# Designing a nanobody against a PIN domain-containing protein

The target is a PIN domain-containing protein from the Parcubacteria group.

Target sequence: MSYLLDSNILIDFLNGHKETYAWVADQRKAGSILKISFVSRIEVLSLSELKDSQIKQIEDFLNTFDMNPFVSLDILGTAAALRRKKLLTLGDATIAATAIVGRMTLVTNDKKMLKVAKELVPVLSV

Starting nanobody, numbered sequentially along its chain: QVQLQESGGGLVQAGGSLRLSCAASGSVSSISASGWYRQAPGKQREFVAISGILRTEYAGSVKGRFTISRDNAKNTVYLQMNSLEPEDTAVYYCNVGVGSNNYWGQGTQVTVSA

Co-folded model of the target and the binder:
């Protein structure tokens, strides 16, 4: 099973949220493929007031997920199509497009993302 | 591969304190998160504390009494337990996220007598 984790899931993990921690641990034990978009890497590392030691720890954490630093034309086109509907921000549209093109389950606790993406790709909240 | 060994459990009277240690050995790289869970006889394993990179969360029943901490030089996670109550009696397990894996210790018994 392949999952694409939205930024809020990664942030919840970093904040020690028990449900998110347990879910990630269970998926890794099961051998699930956990992926992130480059958008999520930017958003997580953009948190205000991070200390240098925290940045290093977060980078190490993010590096444990699969992430292609190069974005395919299919993802760009799909994100643009979602943007034309004016329902999602550029970041959210790019994350959703990554899940759609990659045929992954999108994992998010954002209610807007759940509502919009469920019509296009499997979605899961934690 | 990482192995975890808990220690520091034992018998203590109510109101007392214990410090649990969880020493990680093997191929220990960057620890992404660490936590403590406990399981009383006949009950499900329950969350005690998780230390994430940004924040730590505690179960409501232990908040203010228990403190999780870590010594990165020793690859050891600690749980300081103060003001212990008989209801804290359980086997305590540590869980540590290293790389793409999570590891469990074998557990250490904590018994709090009235």
């Amino acid at each position: 099973m392949s999952y694409l984790l939205d930024s809020n899931i990664l942030i919840d993990f970093l904040n020690g949220h028990k449900e998110t921690y347990a879910w990630v641990a269970d998926q890794r034990k099961a051998g699930s493929i956990l992926k992130i978009s480059f958008v999520s890497r930017i958003e997580v590392l953009s948190l205000s007031e991070l200390k240098d030691s925290q940045i290093k720890q977060i980078e190490d954490f993010l590096n444990t997920f699969d992430m292609n630093p190069f974005v395919s034309l299919d993802i760009l086109g799909t994100a643009a199509a979602l943007r034309r509907k004016k329902l999602l921000t550029l970041g959210d549209a790019t994350i959703a497009a990554t899940a759609i093109v990659g045929r992954m389950t999108l994992v998010t606790n954002d209610k807007k993302m759940l509502k919009v993406a469920k019509e296009l790709v499997p979605v899961l909240s934690v | 591969q990482v192995q975890l060994q808990e220690s520091g459990g034992g018998l203590v009277q109510a109101g007392g304190s214990l410090r649990l240690s969880c020493a990680a050995s093997g191929s220990v790289s960057s620890i992404s998160a660490s936590g403590w869970y406990r399981q009383a006889p006949g009950k499900q394993r329950e969350f005690v504390a998780i230390s994430g990179i940004l924040r730590t969360e505690y179960a409501g029943s232990v908040k203010g009494r228990f403190t999780i901490s870590r010594d990165n030089a020793k690859n050891t996670v600690y749980l300081q337990m103060n003001s212990l109550e008989p209801e804290d009696t359980a086997v305590y397990y540590c869980n540590v996220g290293v790389g793409s894996n999570n590891y469990w210790g074998q557990g250490t018994q904590v018994t709090v007598s009235a």

All structures and mutation effects described here are computed predictions, not measurements.

## CDR3 and its neighbouring loops

The first design makes the mutation Gly97Leu in CDR3, where the glycine only grazes target Tyr21. It is predicted to bind more weakly than the starting nanobody, which remains the baseline. The leucine does reach target Phe13, and binder Ser100 settles against target Arg28, but binder Glu57 now lies near the like-charged target Glu19. A shift in the binder's seating may cost more than the added hydrophobic contact returns.

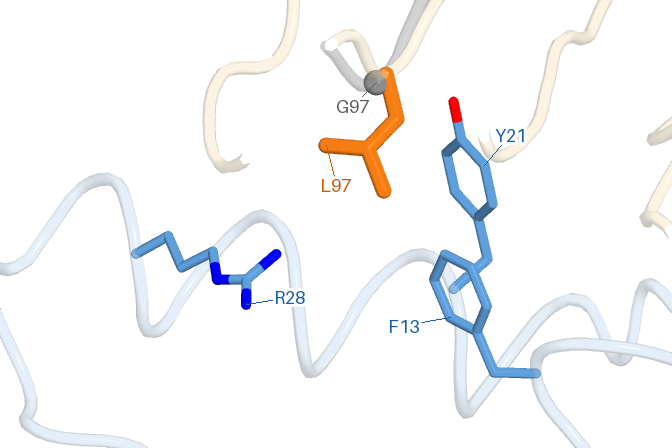
Gly97Leu, with the old residue in gray, the new one in orange, and target Phe13, Tyr21 and Arg28 in blue. Here and below, any dashes link polar atoms that lie close in one sampled model; the discussion ignores those that don't recur across predictions.

Further along CDR3, Asn102Thr replaces an asparagine that hydrogen-bonds to target Tyr21 and rests against target Ala25. The design comes out far behind in the prediction. No reliable bound structure emerges, so the cause is uncertain. Threonine is also polar, but it branches right next to the backbone, a shape that may fit poorly here.

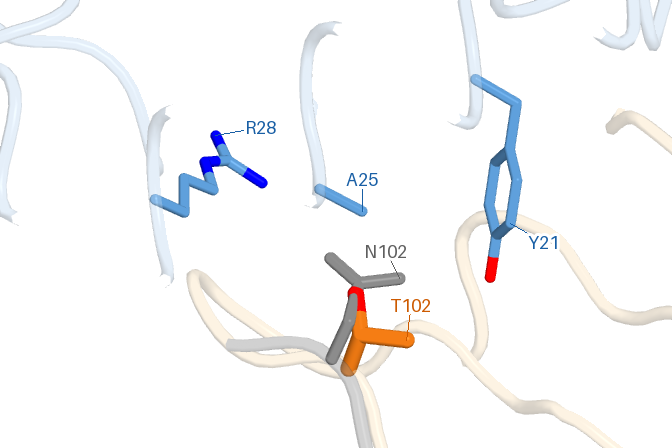
Asn102Thr beside target Tyr21, Ala25 and Arg28.

The next design pairs Ser32Phe in CDR1 with Leu54Gly in CDR2. The serine touches target Phe61, while the leucine lies against target Leu14 and shares a backbone hydrogen bond with it. Predicted binding is much weaker, and the binder's placement becomes uncertain. A phenyl ring may be too large for the serine's space, and glycine both removes a hydrophobic side chain and loosens the backbone. Either mutation could be responsible.

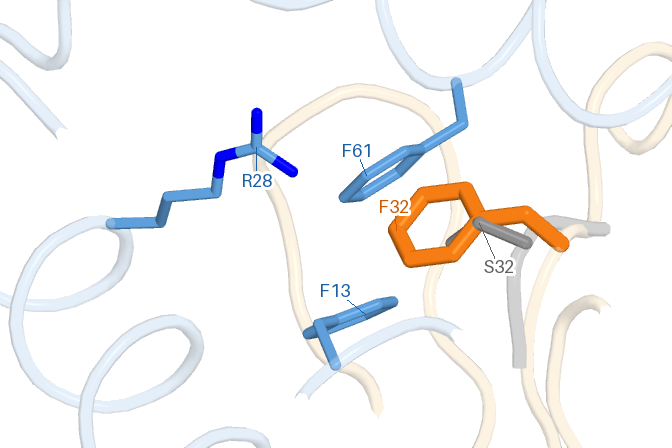
Ser32Phe laid onto the baseline pose, with target Phe13, Arg28 and Phe61.

Gly99Ile adds a branched side chain to CDR3 at a glycine that just brushes target Arg28 and Thr64. This design falls far behind the baseline in the prediction. There are no trustworthy contacts to inspect, but glycine allows backbone angles that isoleucine resists, and the loop may need that freedom to turn.

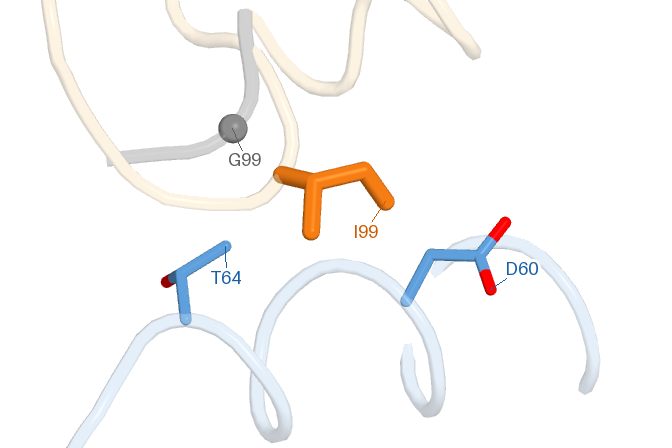
Gly99Ile near target Asp60 and Thr64.

Glu57Tyr in CDR2 is combined with Ser100Asp in CDR3. The glutamate lies along target Gly16 and His17 and hydrogen-bonds to the backbone of target Lys18, and the serine bonds to the backbone of target Thr64. The pair is predicted to bind far more weakly, with no well-defined complex. Tyrosine might crowd the target loop, or aspartate might be repelled by target Asp66, but the two effects cannot be separated.

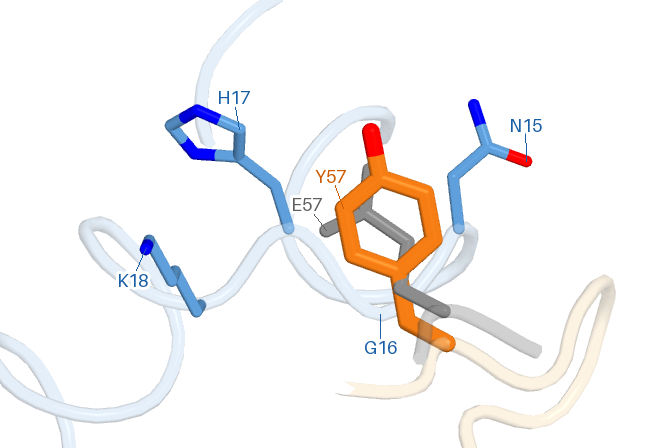
Glu57Tyr with target Asn15, Gly16, His17 and Lys18.

## CDR1 beside target Asp60 and Phe61

Ser32Val changes only the binder serine that meets target Phe61. The prediction puts this design far behind, and it yields no dependable binding geometry. Although a hydrophobic residue seems a natural partner for an aromatic ring, the position may have too little room even for valine, or the loop may rely on the serine hydroxyl.

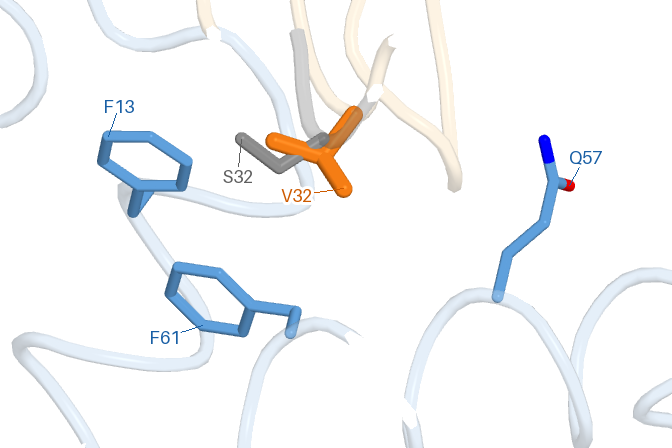
Ser32Val among target Phe13, Gln57 and Phe61.

Ser30Asp and Ser32Arg bring charges into CDR1. Binder Ser30 touches and hydrogen-bonds to target Asp60, next to the contact between binder Ser32 and target Phe61. Binding is predicted to be much weaker, so the starting nanobody is still the baseline. With the complex poorly defined, the explanation rests on chemistry: the new aspartate would face another carboxylate, and arginine may overfill the serine's space.

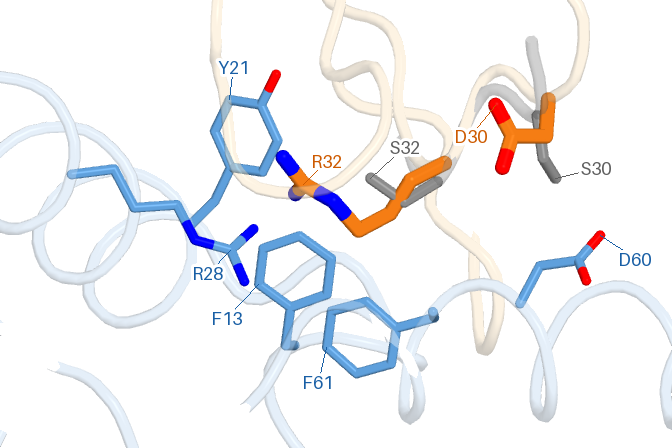
Ser30Asp and Ser32Arg laid onto the baseline pose, with target Phe13, Tyr21, Arg28, Asp60 and Phe61.

## The surface from target Phe13 to Tyr21

Glu57Ser shortens the CDR2 side chain that runs past target Gly16 and His17 to the backbone of target Lys18. The design is predicted to bind more tightly and becomes the baseline, so Ser57 is carried forward. The serine hydrogen-bonds to the backbone of target Asn15 and Gly16. A small hydroxyl group probably suits this exposed stretch of main chain, and removing a negative charge from the neighbourhood of target Glu19 may also help.

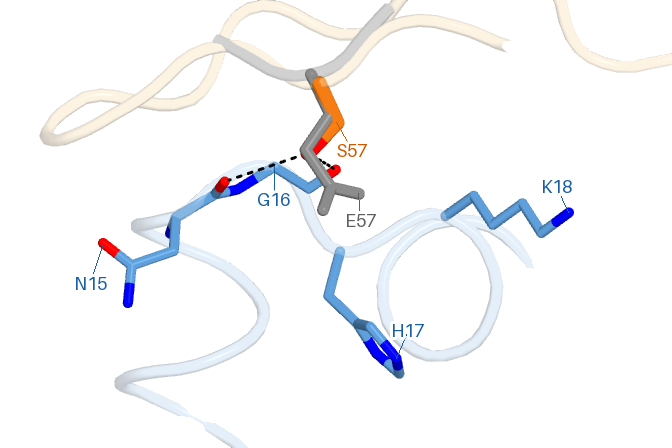
Glu57Ser alongside target Asn15, Gly16, His17 and Lys18.

Ser30Lys and Gly52Thr are tried together on this baseline. The CDR1 serine is the hydrogen-bonding partner of target Asp60, and the CDR2 glycine makes only glancing contact with target Phe13, Leu14 and Gly16. The design comes out far behind in the prediction.

The lysine finds no stable partner, whereas the threonine bonds to the backbone of target Leu14 and presses against target Leu14 and Tyr21. In the framework, binder Tyr37 gains contacts with target Lys18 and Ala22, and binder Arg45 forms a salt bridge with target Asp26. However, binder Ile53 and Leu54 lose their backbone bonds to target Leu14, and binder Ser32 leaves target Phe61. The nanobody appears to tilt, gaining contacts that do not make up for those it loses.

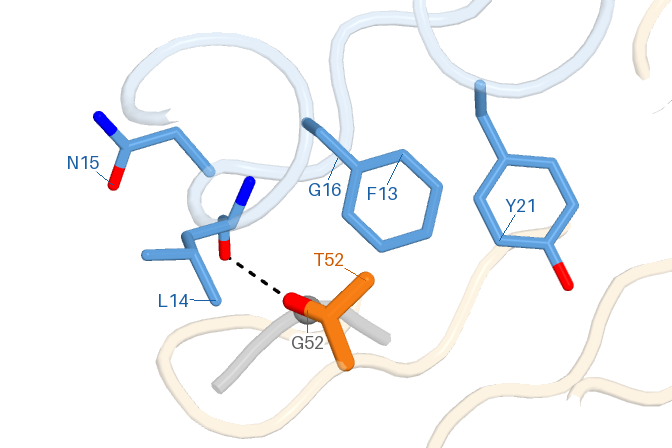
Gly52Thr with target Phe13, Leu14, Asn15, Gly16 and Tyr21.

Ile50Val trims one carbon from a CDR2 residue that sits against target Gly16, Lys18 and Tyr21. Predicted binding weakens sharply. Valine keeps the contacts with target Gly16 and Tyr21 but no longer reaches Lys18. Binder Leu54 picks up target Asn15, yet hydrogen bonds vanish between binder Ser57 and target Gly16 and between binder Gly99 and target Arg28. Isoleucine's full length seems to help seat the surrounding loops.

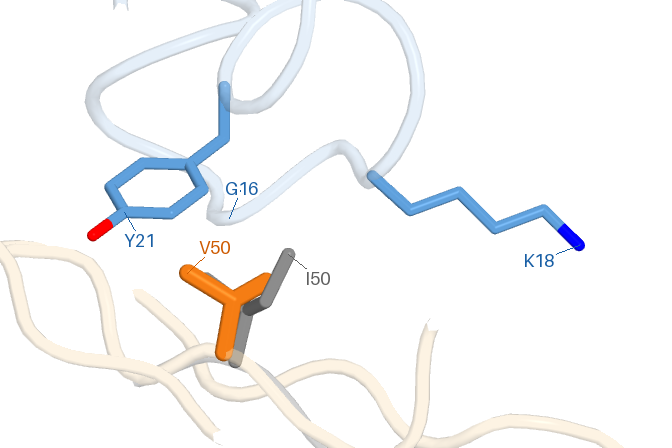
Ile50Val facing target Gly16, Lys18 and Tyr21.

Ala33Leu enlarges a CDR1 residue whose methyl group touches target Phe13 and Tyr21. This design is predicted to bind far more weakly. Of those two rings, leucine retains only Tyr21, and binder Ser30 and Ser32 part from target Asp60 and Phe61. New contacts from binder Ile53, Leu54 and Asn102 do not compensate. The added bulk probably levers CDR1 away from the target.

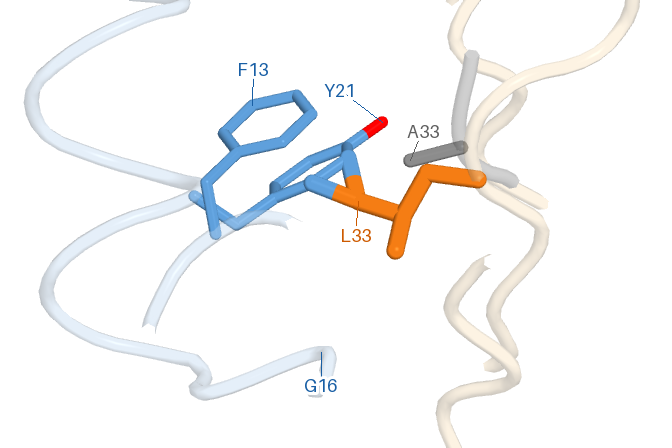
Ala33Leu with target Phe13, Gly16 and Tyr21.

## The CDR2 tip and target Leu14

Leu54Thr puts a smaller, more polar residue in place of the binder leucine that covers target Leu14 and pairs with its backbone. The design trails far behind in the prediction and cannot be placed reliably on the target. Threonine could in principle make the same backbone bond, so the result suggests that the hydrophobic side chain matters, consistent with the earlier design containing Leu54Gly.

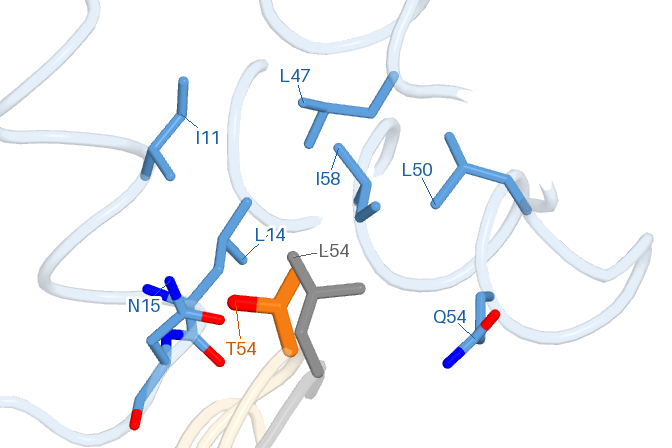
Leu54Thr laid onto the baseline pose, with target residues including Leu14, Leu47, Leu50 and Ile58.

Ile53Leu moves the branch point of the neighbouring side chain. The isoleucine bonds backbone to backbone with target Leu14 and nestles among target Leu14, Gln54, Gln57 and Ile58. Predicted binding is essentially unchanged, and the baseline keeps Ile53. Leucine preserves all these contacts except the one with target Gln54. Elsewhere, binder Leu54 gains target Ile58, while binder Ser30 loses its hydrogen bond to target Asp60. The site apparently accepts either aliphatic shape at this size.

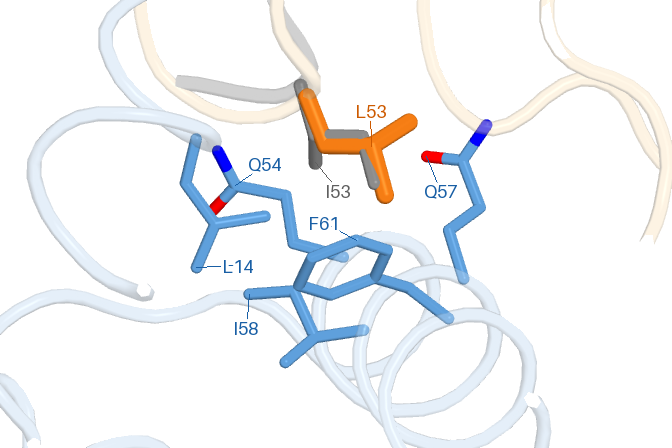
Ile53Leu among target Leu14, Gln54, Gln57, Ile58 and Phe61.

Leu54Ile is then paired with Asn95Ile in CDR3. The leucine engages target Leu14, and the asparagine both touches and hydrogen-bonds to target Tyr21. The design is predicted to bind more weakly. Binder Ile54 keeps the backbone bond and extends its contacts to target Leu50 and Ile58, and the backbone of binder Ile53 gains a bond to target Gln54. Binder Ile95 still touches target Tyr21 but loses the hydrogen bond. That loss is a plausible cause, although neither mutation is tested alone.

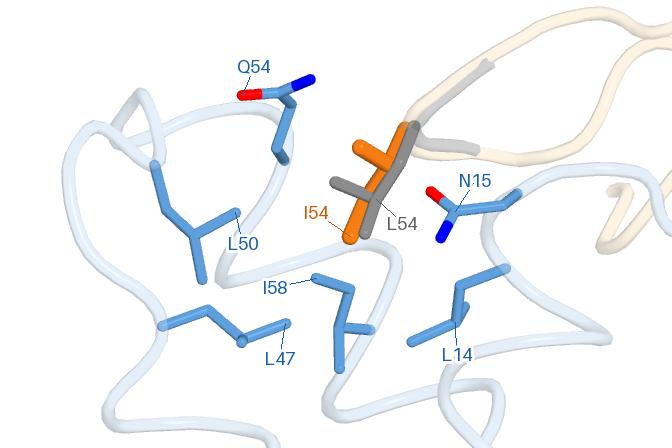
Leu54Ile with target Leu14, Asn15, Leu47, Leu50, Gln54 and Ile58.

Ile53Trp introduces an indole ring where the binder's isoleucine meets target Leu14, Gln54, Gln57 and Ile58. The prediction places it far behind the baseline, without a credible bound arrangement. Since leucine is tolerated here, the likely difficulty is the size and rigidity of tryptophan, which could hold the two backbones too far apart to pair.

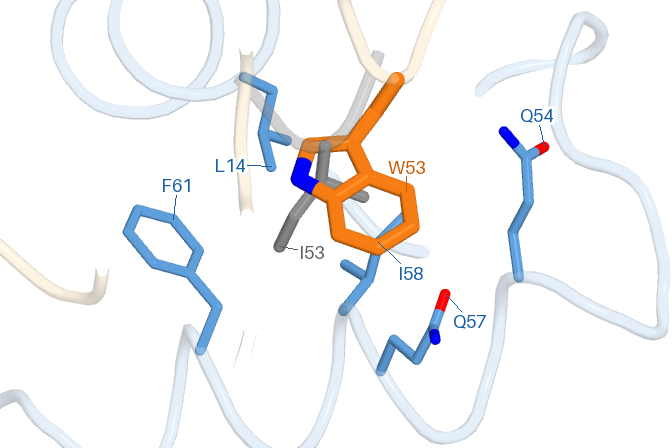
Ile53Trp with target Leu14, Gln54, Gln57, Ile58 and Phe61.

## The edges near target Asn15 and Thr64

Thr56His alters a CDR2 residue that has only marginal contact with target Asn15. The design comes out ahead in the prediction, and His56 joins Ser57 in the baseline. Histidine touches target Asn15 just as faintly, so the contacts do not explain the gain. An indirect effect on the shape of the loop is possible.

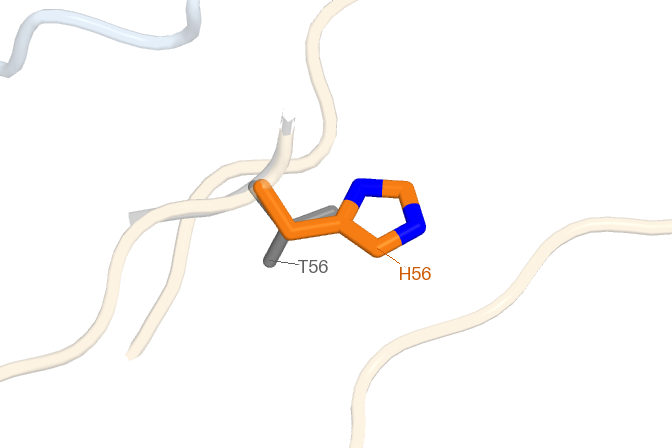
Thr56His, with no target residue close enough to be drawn.

Ser100Arg and Asn102Ser change CDR3 together. In the baseline, Ser100 rests on target Arg28 and bonds to the backbone of target Thr64, while Asn102 bonds to target Tyr21 and touches target Ala25. The design is predicted to bind more tightly, and both mutations are kept.

The arginine preserves the bond to the backbone of target Thr64, lies along target Arg28 and Thr64, and forms a salt bridge with target Asp66. That bridge may outweigh the repulsion from target Arg28. Binder Ser102 hardly reaches the target, but the backbone of binder Gly97 now hydrogen-bonds to target Tyr21. Unlike the threonine tried earlier, an unbranched serine may permit this exchange, or the arginine may simply offset a loss. The gain can be credited only to the pair.

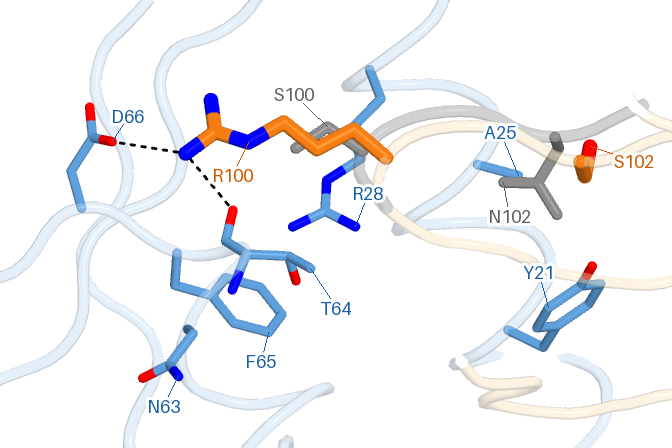
Ser100Arg and Asn102Ser with target residues including Tyr21, Ala25, Arg28, Thr64 and Asp66.

## The interface as a whole

The best design carries Thr56His, Glu57Ser, Ser100Arg and Asn102Ser. It is predicted to bind far more tightly than the starting nanobody, and its interface is modelled with confidence.

Final sequence: QVQLQESGGGLVQAGGSLRLSCAASGSVSSISASGWYRQAPGKQREFVAISGILRHSYAGSVKGRFTISRDNAKNTVYLQMNSLEPEDTAVYYCNVGVGRNSYWGQGTQVTVSA

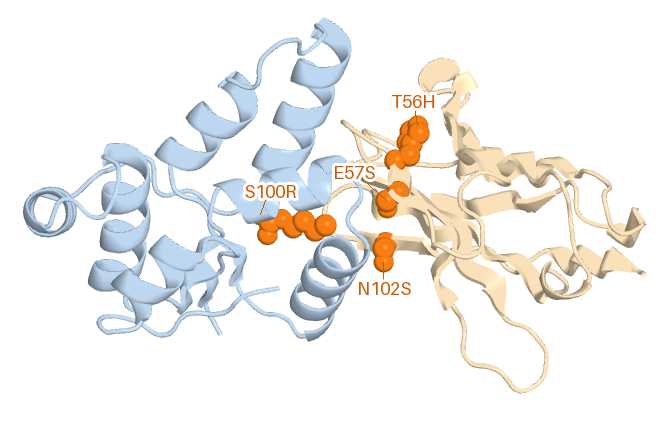
The final complex, with the target in pale blue, the binder in pale orange and the mutated side chains as orange spheres.

The predictions favor a binder whose CDR2 pairs with the backbone of target Leu14, with medium-sized aliphatic side chains at binder positions 53 and 54. They also favor isoleucine at binder position 50, spanning target Gly16, Lys18 and Tyr21, and serine at 57 against the target's main chain. Histidine is preferred to threonine at 56, for no evident structural reason.

In CDR1, the preference is for small residues: Ser30 opposite target Asp60, and Ser32 and Ala33 against the target's aromatic rings. In CDR3, the favored arrangement gives target Tyr21 hydrogen-bonding partners through Asn95 and the Gly97 backbone, and combines Arg100, which reaches target Asp66, with a small Ser102.

The predictions argue against added bulk at binder positions 32, 33, 97 and 99, a shorter side chain at 50, tryptophan at 53, and threonine at 54 or 102. They also disfavor new contacts that come at the expense of the CDR2 backbone pairing or the close fit of CDR1.